# Side-chain changes in a minibinder against Transfer Agent

The starting design was a 90-residue, three-helix minibinder directed against Transfer Agent from Alphaproteobacteria. All structures and binding outcomes described here were computed, and none was measured experimentally.

Starting design: DREFERLVREFERLLREFERVVREAERVGISFEENPHYEKFLISAKFFRLSAKQYRKDPGSEPLANFQRPLLLGMRNNLARLRREVEAAA

Target: MMVNRQRGEVAATLNGREMRLCLTLGALAELEEALGADDLGQLVAKFSAGHMKTDELTAVIAAGLRGAGNDVSMDEVRKMQCEGGVGGMVKLAADLLAATFGTGADAA

Predicted starting complex, target first:
């Protein structure tokens, strides 16, 4: 599987298959509509503090999957087995956001 | 919260520069449609606004400040890439 990290794409193994994720503007708009504007801001605060719950991790991963063109629902993603379990989901969400922002201490 | 005010001013400066780059791109006939640096800039700006709103509810939050600082660096870098593309075409 080839991913374009410059576009914010990452790969993950879900249900034993490699899948592409990408947090696009469209995926964010869908997530914000589903959660409400204040809830997306609270999700940012929880991610910043390291306090995201499994359902919140699932919502972010589902948005990334849909942004990459996978036709999956939140309920379908909730049933998927992520490599590494909950710890793997945390790492995946963090990697997805890092790829999206192009994070790095040397960006000054 | 002097740092937060400084981060907000830098965010606003980057937005003004972004608008100028977009106008110049239009003038020289460049489309940023599907340009990854354009999309990443917009996404980072949205997250900065969300984080700033949360910061006003919880002033002094170091986790939120740690989230905000890299966003601005990313915005600066993506904008620099867009500016170079426009300059190369002009």
């Amino acid at each position: 599987m080839m991913v374009n990290r410059q576009r914010g794409e990452v790969a993950a193994t879900l249900n034993g298959r490699e899948m592409r994720l990408c947090l696009t503007l469209g995926a964010l708009a869908e997530l914000e509509e589903a959660l409400g504007a204040d809830d997306l801001g609270q999700l940012v605060a929880k991610f910043s503090a390291g306090h995201m719950k499994t359902d919140e991790l699932t919502a972010v991963i589902a948005a990334g999957l849909r942004g990459a063109g996978n036709d999956v629902s939140m309920d379908e993603v909730r049933k998927m087995q992520c490599e590494g379990g909950v710890g793997g989901m945390v790492k995946l969400a963090a990697d997805l956001l890092a790829a999206t922002f192009g994070t790095g201490a040397d960006a000054a | 919260d002097r740092e937060f005010e400084r981060l907000v001013r830098e965010f606003e400066r980057l937005l003004r520069e972004f608008e100028r780059v977009v106008r110049e791109a239009e003038r020289v006939g460049i489309s940023f449609e599907e340009n990854p640096h354009y999309e990443k800039f917009l996404i980072s700006a949205k997250f900065f606004r969300l984080s700033a709103k949360q910061y006003r509810k919880d002033p002094g939050s170091e986790p939120l400040a740690n989230f905000q600082r890299p966003l601005l660096l990313g915005m600066r870098n993506n904008l620099a890439r867009l500016r170079r593309e426009v300059e190369a075409a002009a």

The binder presented its second and third helices to a largely helical, hydrophobic surface. From helix 2, Ile43, Phe47 and Leu50 covered a patch that included target Leu25, Leu28, Leu40 and Val44, while Phe67 and Leu71 of helix 3 met target Phe101. Around this patch, binder Lys40 hydrogen-bonded to the target backbone, and binder Lys46 and Lys53 formed salt bridges with target Glu32 and Asp38, respectively. Each mutant was made from, and compared with, the baseline, meaning the best design up to that point.

## Glu34→Leu, Glu39→Tyr and Leu50→Asn

Predicted affinity fell sharply when Glu34→Leu, Glu39→Tyr and Leu50→Asn were combined. In the baseline, loop residue Glu34 made a backbone hydrogen bond to target Arg7, Glu39 bonded to the backbone of target Leu25, and Leu50 touched target Leu40, Gly41 and Val44. The mutant could not be placed reliably on the target. Losing the carboxylate at 39 or putting an amide against nonpolar surface may have contributed.

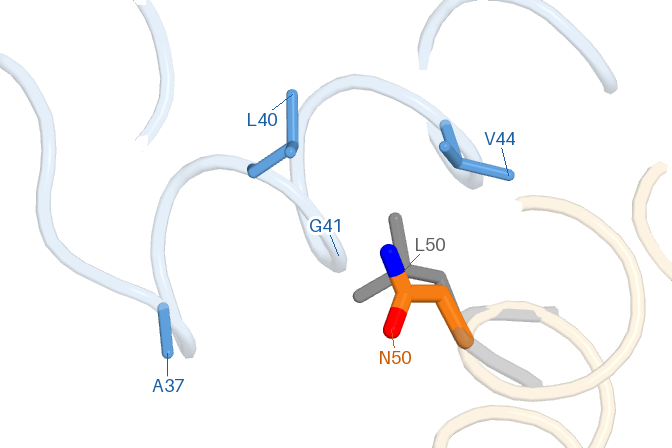
Leu50→Asn, overlaid on the earlier design's pose near target Leu40, Gly41 and Val44, with the old side chain gray, the new one orange and target residues blue. Throughout, dashed lines are the polar contacts of just the one model drawn; only those that persist from model to model count as bonds in the text.

## Glu39→Asp, Leu50→Ala and Leu71→Ala

The mutant carrying Glu39→Asp, Leu50→Ala and Leu71→Ala was predicted to bind better and became the baseline. Asp39 still touched target Leu25, though without the hydrogen bond. Ala50 retained only target Leu40, and Ala71 stayed against target Phe101. Binder Ile43 newly reached target Leu23, and binder Phe47 reached target Leu40. Shorter side chains may have let the helices settle more snugly, although no single change could be credited.

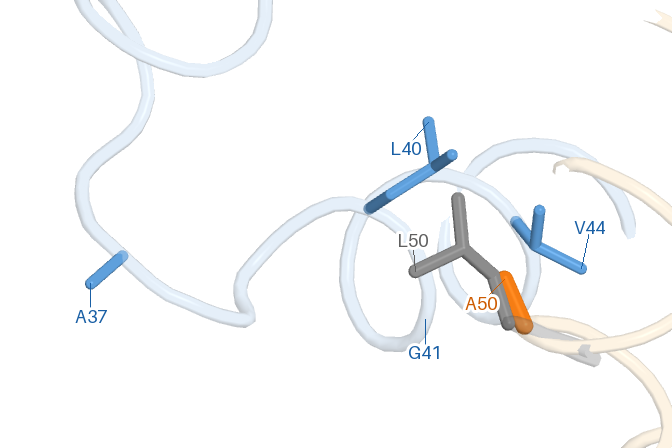
Leu50→Ala beside target Leu40, Gly41 and Val44.

## Ser44→Trp, Glu62→Asp and Asn66→Ile

Together, Ser44→Trp, Glu62→Asp and Asn66→Ile were predicted to be very harmful. Ser44 of helix 2 had lain against target Phe101, while Glu62 and Asn66 of helix 3 had hydrogen-bonded to target Ser48. No dependable complex emerged. The large indole may not have fitted, and isoleucine has no side-chain group able to replace the bond from Asn66.

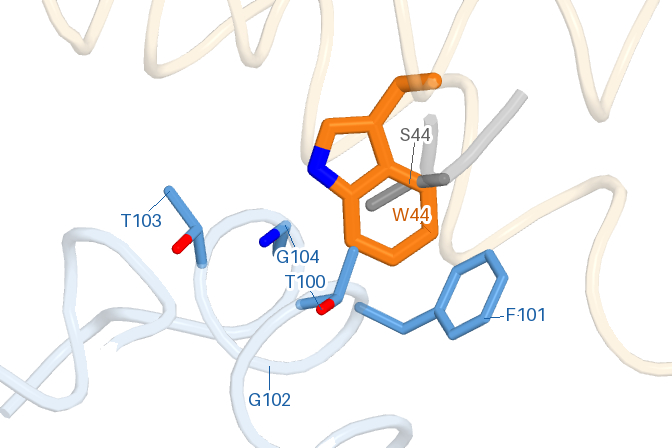
Ser44→Trp near target Thr100, Phe101 and Gly102.

## Lys40→Arg

With Lys40→Arg alone, the modelled interaction got stronger, and the change was carried forward. The lysine had hydrogen-bonded to the backbone of target Gln6. Arginine kept that bond, added bonds to the backbone of target Ala99 and Thr100, and touched target Gly8. Its guanidinium group can donate to several carbonyls at once, which probably suited this meeting point of two distant target segments.

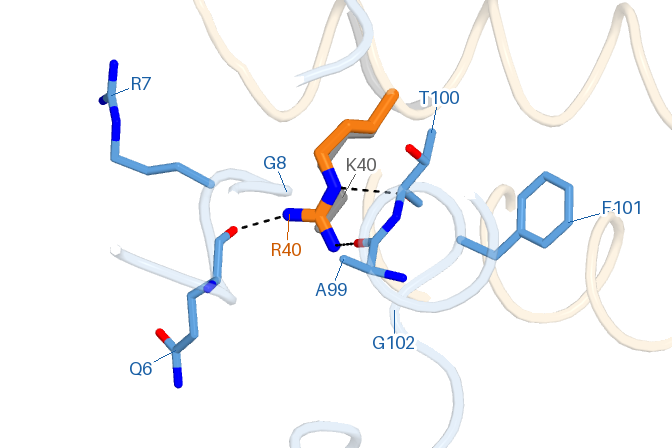
Lys40→Arg among target Gln6, Arg7, Gly8, Ala99 and Thr100.

## Ser44→Asn

Ser44→Asn was predicted to impair binding severely. Asparagine still touched target Phe101, but nearby contacts suffered: binder Asp39 lost the backbone bond to target Leu25 that it had gained alongside Arg40, Arg40 left target Gly8, and Ile43 left target Leu23. Even a modestly larger residue here appeared to displace helix 2.

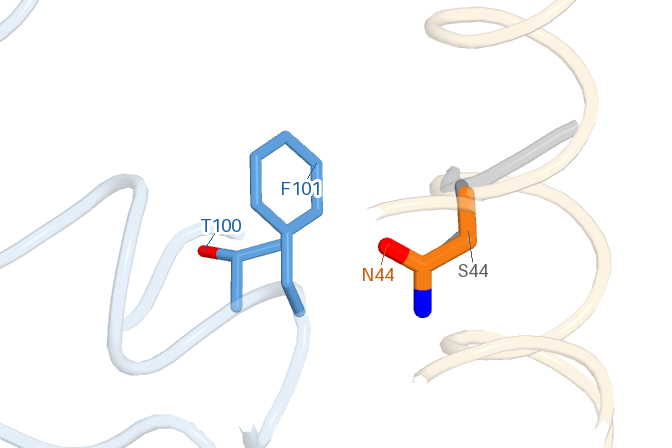
Ser44→Asn next to target Thr100 and Phe101.

## Ile43→Val, Gln54→Glu and Asn66→Gln

Combining Ile43→Val, Gln54→Glu and Asn66→Gln made the modelled interaction much weaker. Valine no longer reached target Leu23 or Thr24. Glu54, on helix 2, brought a negative charge close to the target's own Asp39, and Gln66 only grazed target Ser48, losing the hydrogen bond. Binder Arg40 also lost its bonds to target Ala99 and Thr100. Poorer packing and repulsion were both plausible causes.

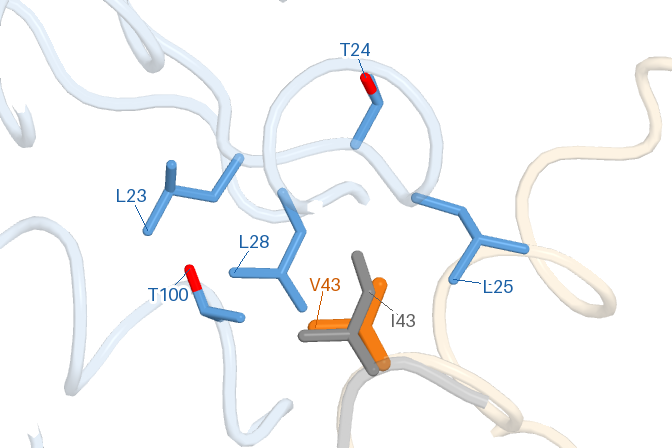
Ile43→Val with target Leu23, Thr24, Leu25, Leu28 and Thr100.

## Asp39→Glu, Ile43→Met and Ala50→Tyr

A mutant with Asp39→Glu, Ile43→Met and Ala50→Tyr was predicted to bind far worse. The original residues had lined helix 2, with Asp39 at target Leu25, Ile43 in the patch around it and Ala50 at target Leu40. All the replacements were longer, so crowding was possible, but the mutant's placement was too uncertain to show it.

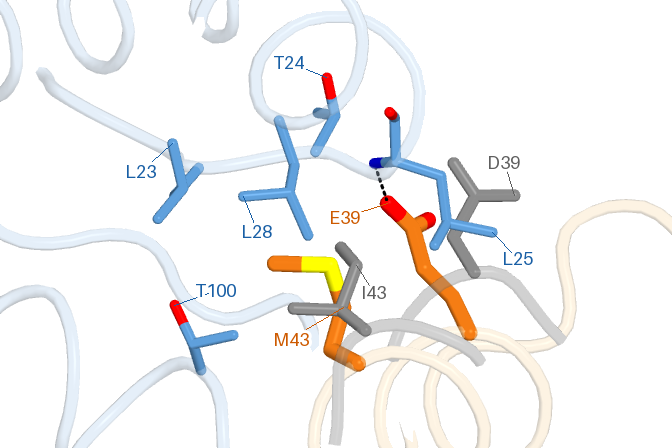
Ile43→Met and Asp39→Glu near target Thr24, Leu25 and Leu28.

## Ile43→Val

On its own, Ile43→Val was predicted to be harmful. Valine kept target Thr24, Leu25, Leu28 and Thr100 but fell short of Leu23, and binder Arg40 stopped packing against target Thr100. Binder Phe47 picked up target Leu23 and Leu28, apparently without making up for the carbon that valine lacks.

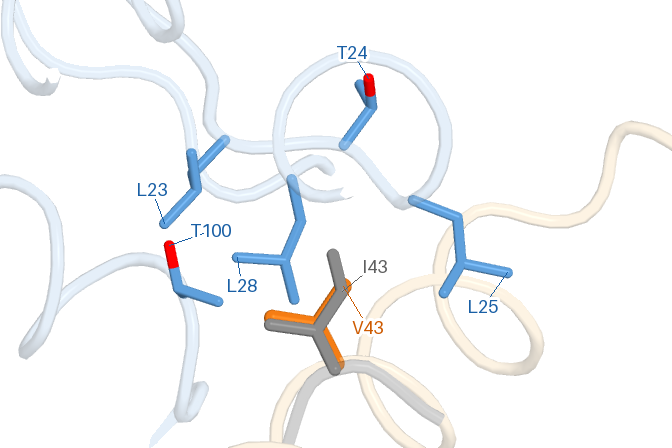
Ile43→Val facing target Leu23, Leu25, Leu28 and Thr100.

## Lys46→Gln, Lys53→Gly and Ala71→Tyr

Lys46→Gln, Lys53→Gly and Ala71→Tyr together caused a steep fall in predicted affinity. The salt bridge from Lys46 to target Glu32 became a neutral hydrogen bond. Lys53 had paired with target Asp39 in this baseline, whereas glycine made no lasting contact. Tyr71 added target Val44 to its contact with Phe101. Losing positive charges along an acidic edge may have outweighed that gain, and glycine may also have loosened helix 2.

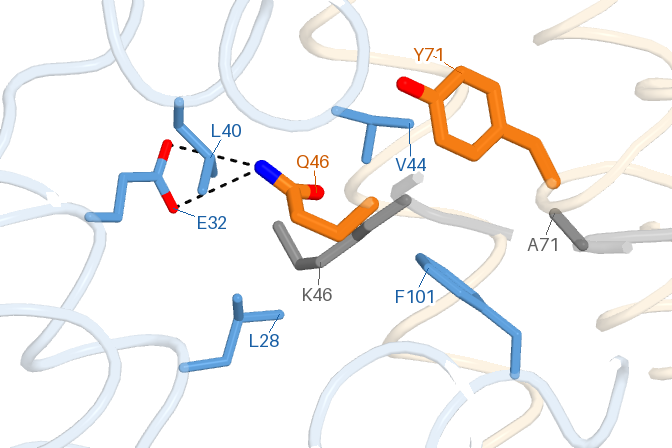
Lys46→Gln and Ala71→Tyr with target Leu28, Glu32, Val44 and Phe101.

## Pro70→Leu

Pro70→Leu was predicted to be harmless but of no clear benefit, so proline stayed. Both residues rested on target Phe101 from helix 3. Binder Pro63 and Leu64 gained packing contacts, while binder Glu62 and Asn66 lost their bonds to target Ser48. Either nonpolar side chain seemed adequate against the aromatic ring.

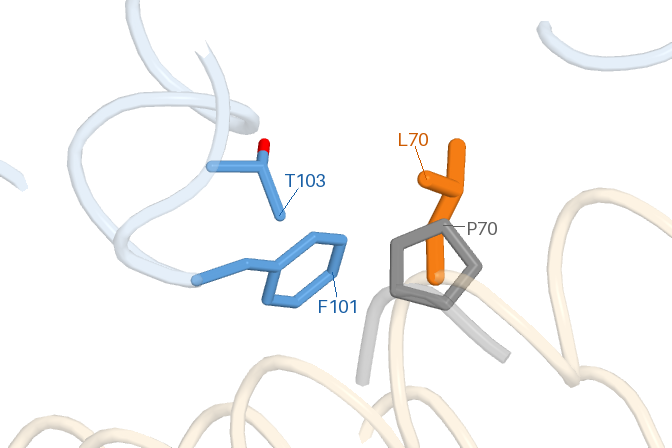
Pro70→Leu beside target Phe101 and Thr103.

## Ser44→Asp

Predicted affinity fell greatly with Ser44→Asp, and no convincing bound arrangement was found. Serine had fitted against target Phe101. Aspartate probably shared asparagine's problem of size, with the added cost of burying a charge beside a nonpolar ring.

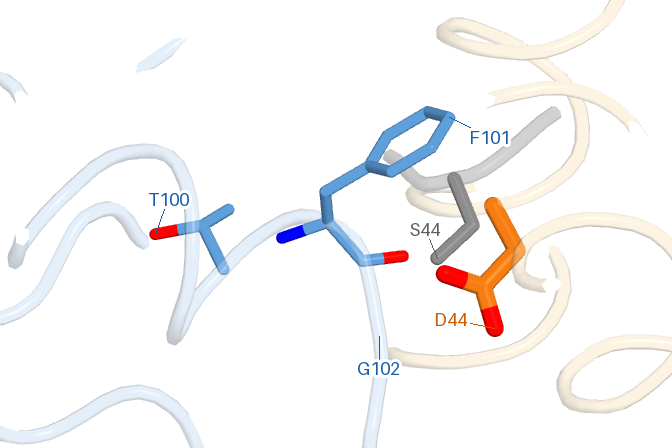
Ser44→Asp near target Thr100, Phe101 and Gly102.

## Pro36→Ile, Leu42→Asp and Ser44→Tyr

The set Pro36→Ile, Leu42→Asp and Ser44→Tyr was predicted to impair binding greatly. These helix 2 positions had touched target Arg7, Leu25 and Phe101, respectively, and the mutant's position on the target was unresolved. Another large residue at 44 fitted the earlier pattern, but a carboxylate facing target Leu25 could also have been costly.

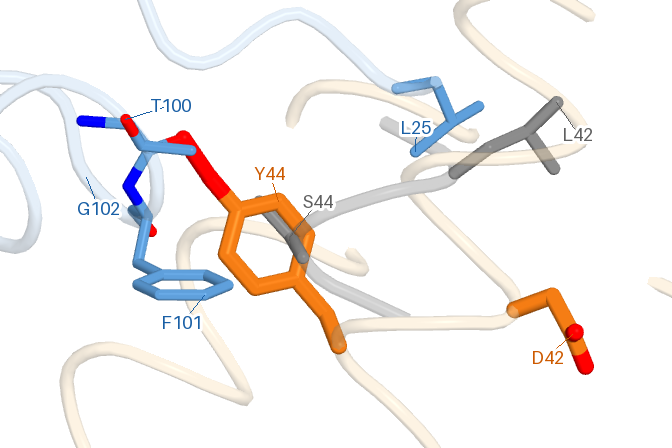
Ser44→Tyr and Leu42→Asp with target Leu25, Thr100 and Phe101.

## Asp39→Glu

Restoring the original glutamate through Asp39→Glu weakened the modelled interaction. Glutamate kept both the packing and the backbone bond with target Leu25, and added target Thr24. The contacts therefore did not explain the loss, though a longer, more flexible side chain may cost more to hold in place.

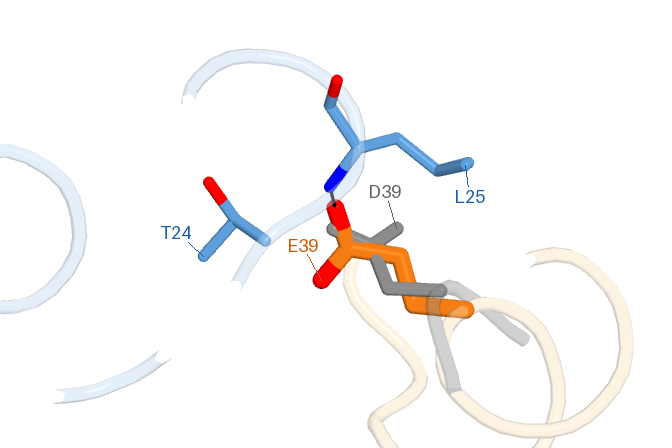
Asp39→Glu beside target Thr24 and Leu25.

## Leu42→Met

Leu42→Met left predicted affinity essentially unchanged and was not kept. Methionine lay against target Leu25 as leucine had, and other contacts were unaffected. The position appeared to accept either hydrophobic side chain of this size.

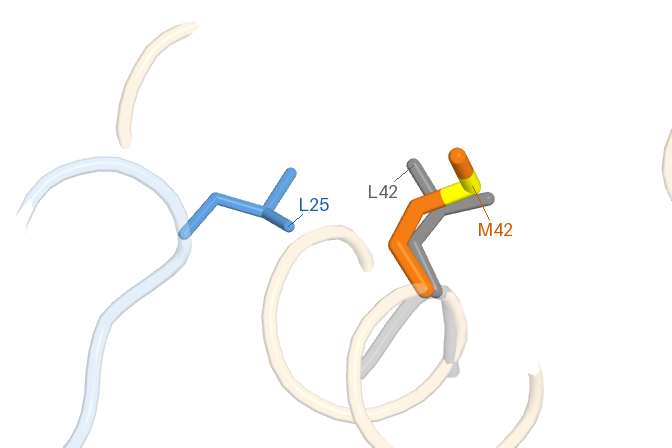
Leu42→Met against target Leu25.

## Phe11→Ala, Ser51→Ala and Leu73→Gln

Predicted affinity rose with Phe11→Ala, Ser51→Ala and Leu73→Gln, and this mutant became the baseline. Position 11, in helix 1, had no persistent target contact before or after. Position 51, in helix 2, still just brushed target Val44, and position 73, in helix 3, still touched target Thr103. Elsewhere, binder Phe47 gained target Leu23 and Leu28, while the hydrogen bonds to target Ser48 disappeared. A subtle repositioning was possible, but the contacts gave no clear cause.

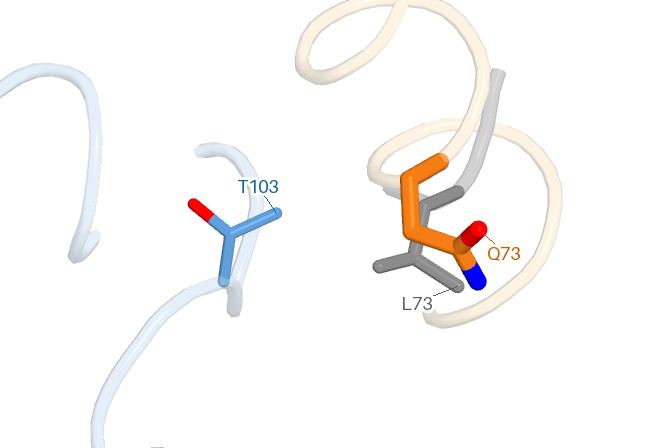
Leu73→Gln next to target Thr103.

## Ile43→Val in the updated baseline

In this background, Ile43→Val was predicted to bind much worse. Valine held only target Leu25 and Thr100, giving up Leu23, Thr24 and Leu28, and binder Arg40 again lost its packing against target Thr100. The shorter side chain seemed to underfill the site, at a greater cost than when it was previously tested alone.

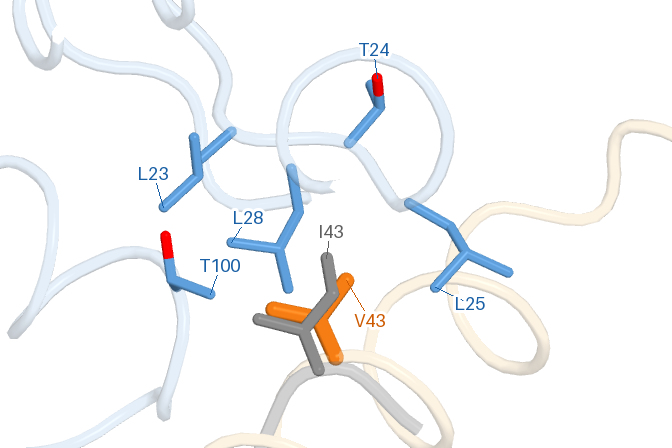
Ile43→Val amid target Leu23, Thr24, Leu25, Leu28 and Thr100.

## Phe67→Tyr

The modelled interaction became far weaker with Phe67→Tyr. From helix 3, phenylalanine had contacted target Val44, Phe47, Ser48 and Leu97, whereas tyrosine kept only Val44 and Ser48. The added hydroxyl was probably poorly accommodated in this nonpolar pocket, keeping the ring from target Phe47 and Leu97.

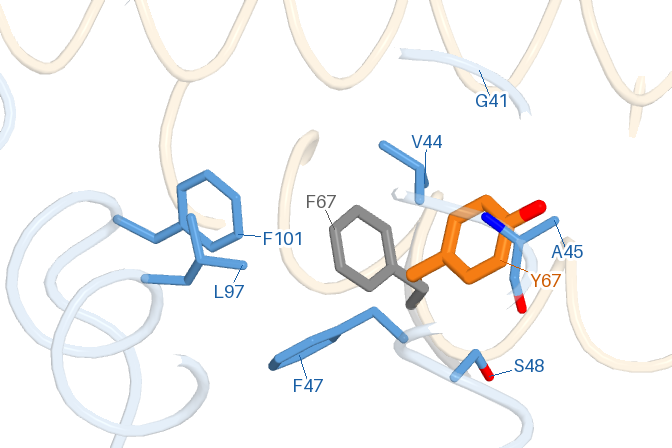
Phe67→Tyr with target Val44, Phe47, Ser48 and Leu97.

## Final design

The best design carried Phe11→Ala, Glu39→Asp, Lys40→Arg, Leu50→Ala, Ser51→Ala, Leu71→Ala and Leu73→Gln. It was predicted to bind far better than the starting design, and its interface was modelled with confidence.

Final sequence: DREFERLVREAERLLREFERVVREAERVGISFEENPHYDRFLISAKFFRAAAKQYRKDPGSEPLANFQRPALQGMRNNLARLRREVEAAA

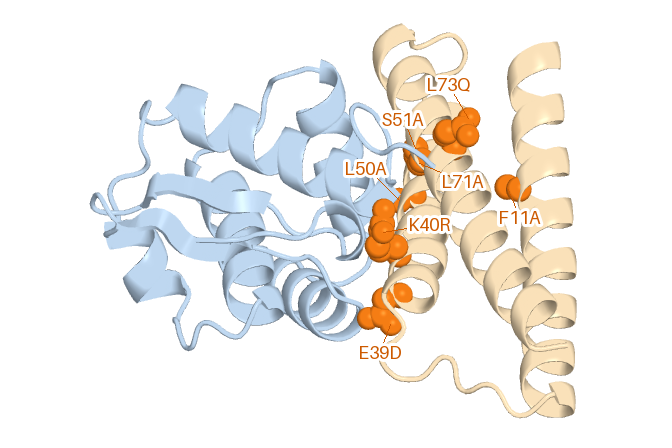
The whole final complex, with the target pale blue, the binder pale orange and the side chains that differ from the start as orange spheres.

## What the predictions favored

The predictions favored a closely fitted hydrophobic core. Binder Ile43 covered target Leu23, Leu25 and Leu28, binder Phe47 spanned the patch from target Leu23 to Phe101, and binder Phe67 reached target Phe47 and Leu97. Shortening Ile43 to valine or adding a hydroxyl to Phe67 was disfavored, while Phe47 was never varied. Position 44 appeared to need a residue as small as serine against target Phe101, since every mutant with a larger one fared much worse. Alanine served at 50 and 71, although neither was tested alone, and 42 and 70 each tolerated another nonpolar residue.

At the rim, the predictions preferred arginine to lysine at 40, where it bonded to the backbone of target Gln6, Ala99 and Thr100 and, in the final model, paired with target Asp106. They preferred aspartate to glutamate at 39, beside target Leu25. Evidence from combined changes also supported keeping Lys46 and Lys53 opposite target Glu32, Asp38 and Asp39, and avoiding a negative charge at binder position 54 near that acidic edge.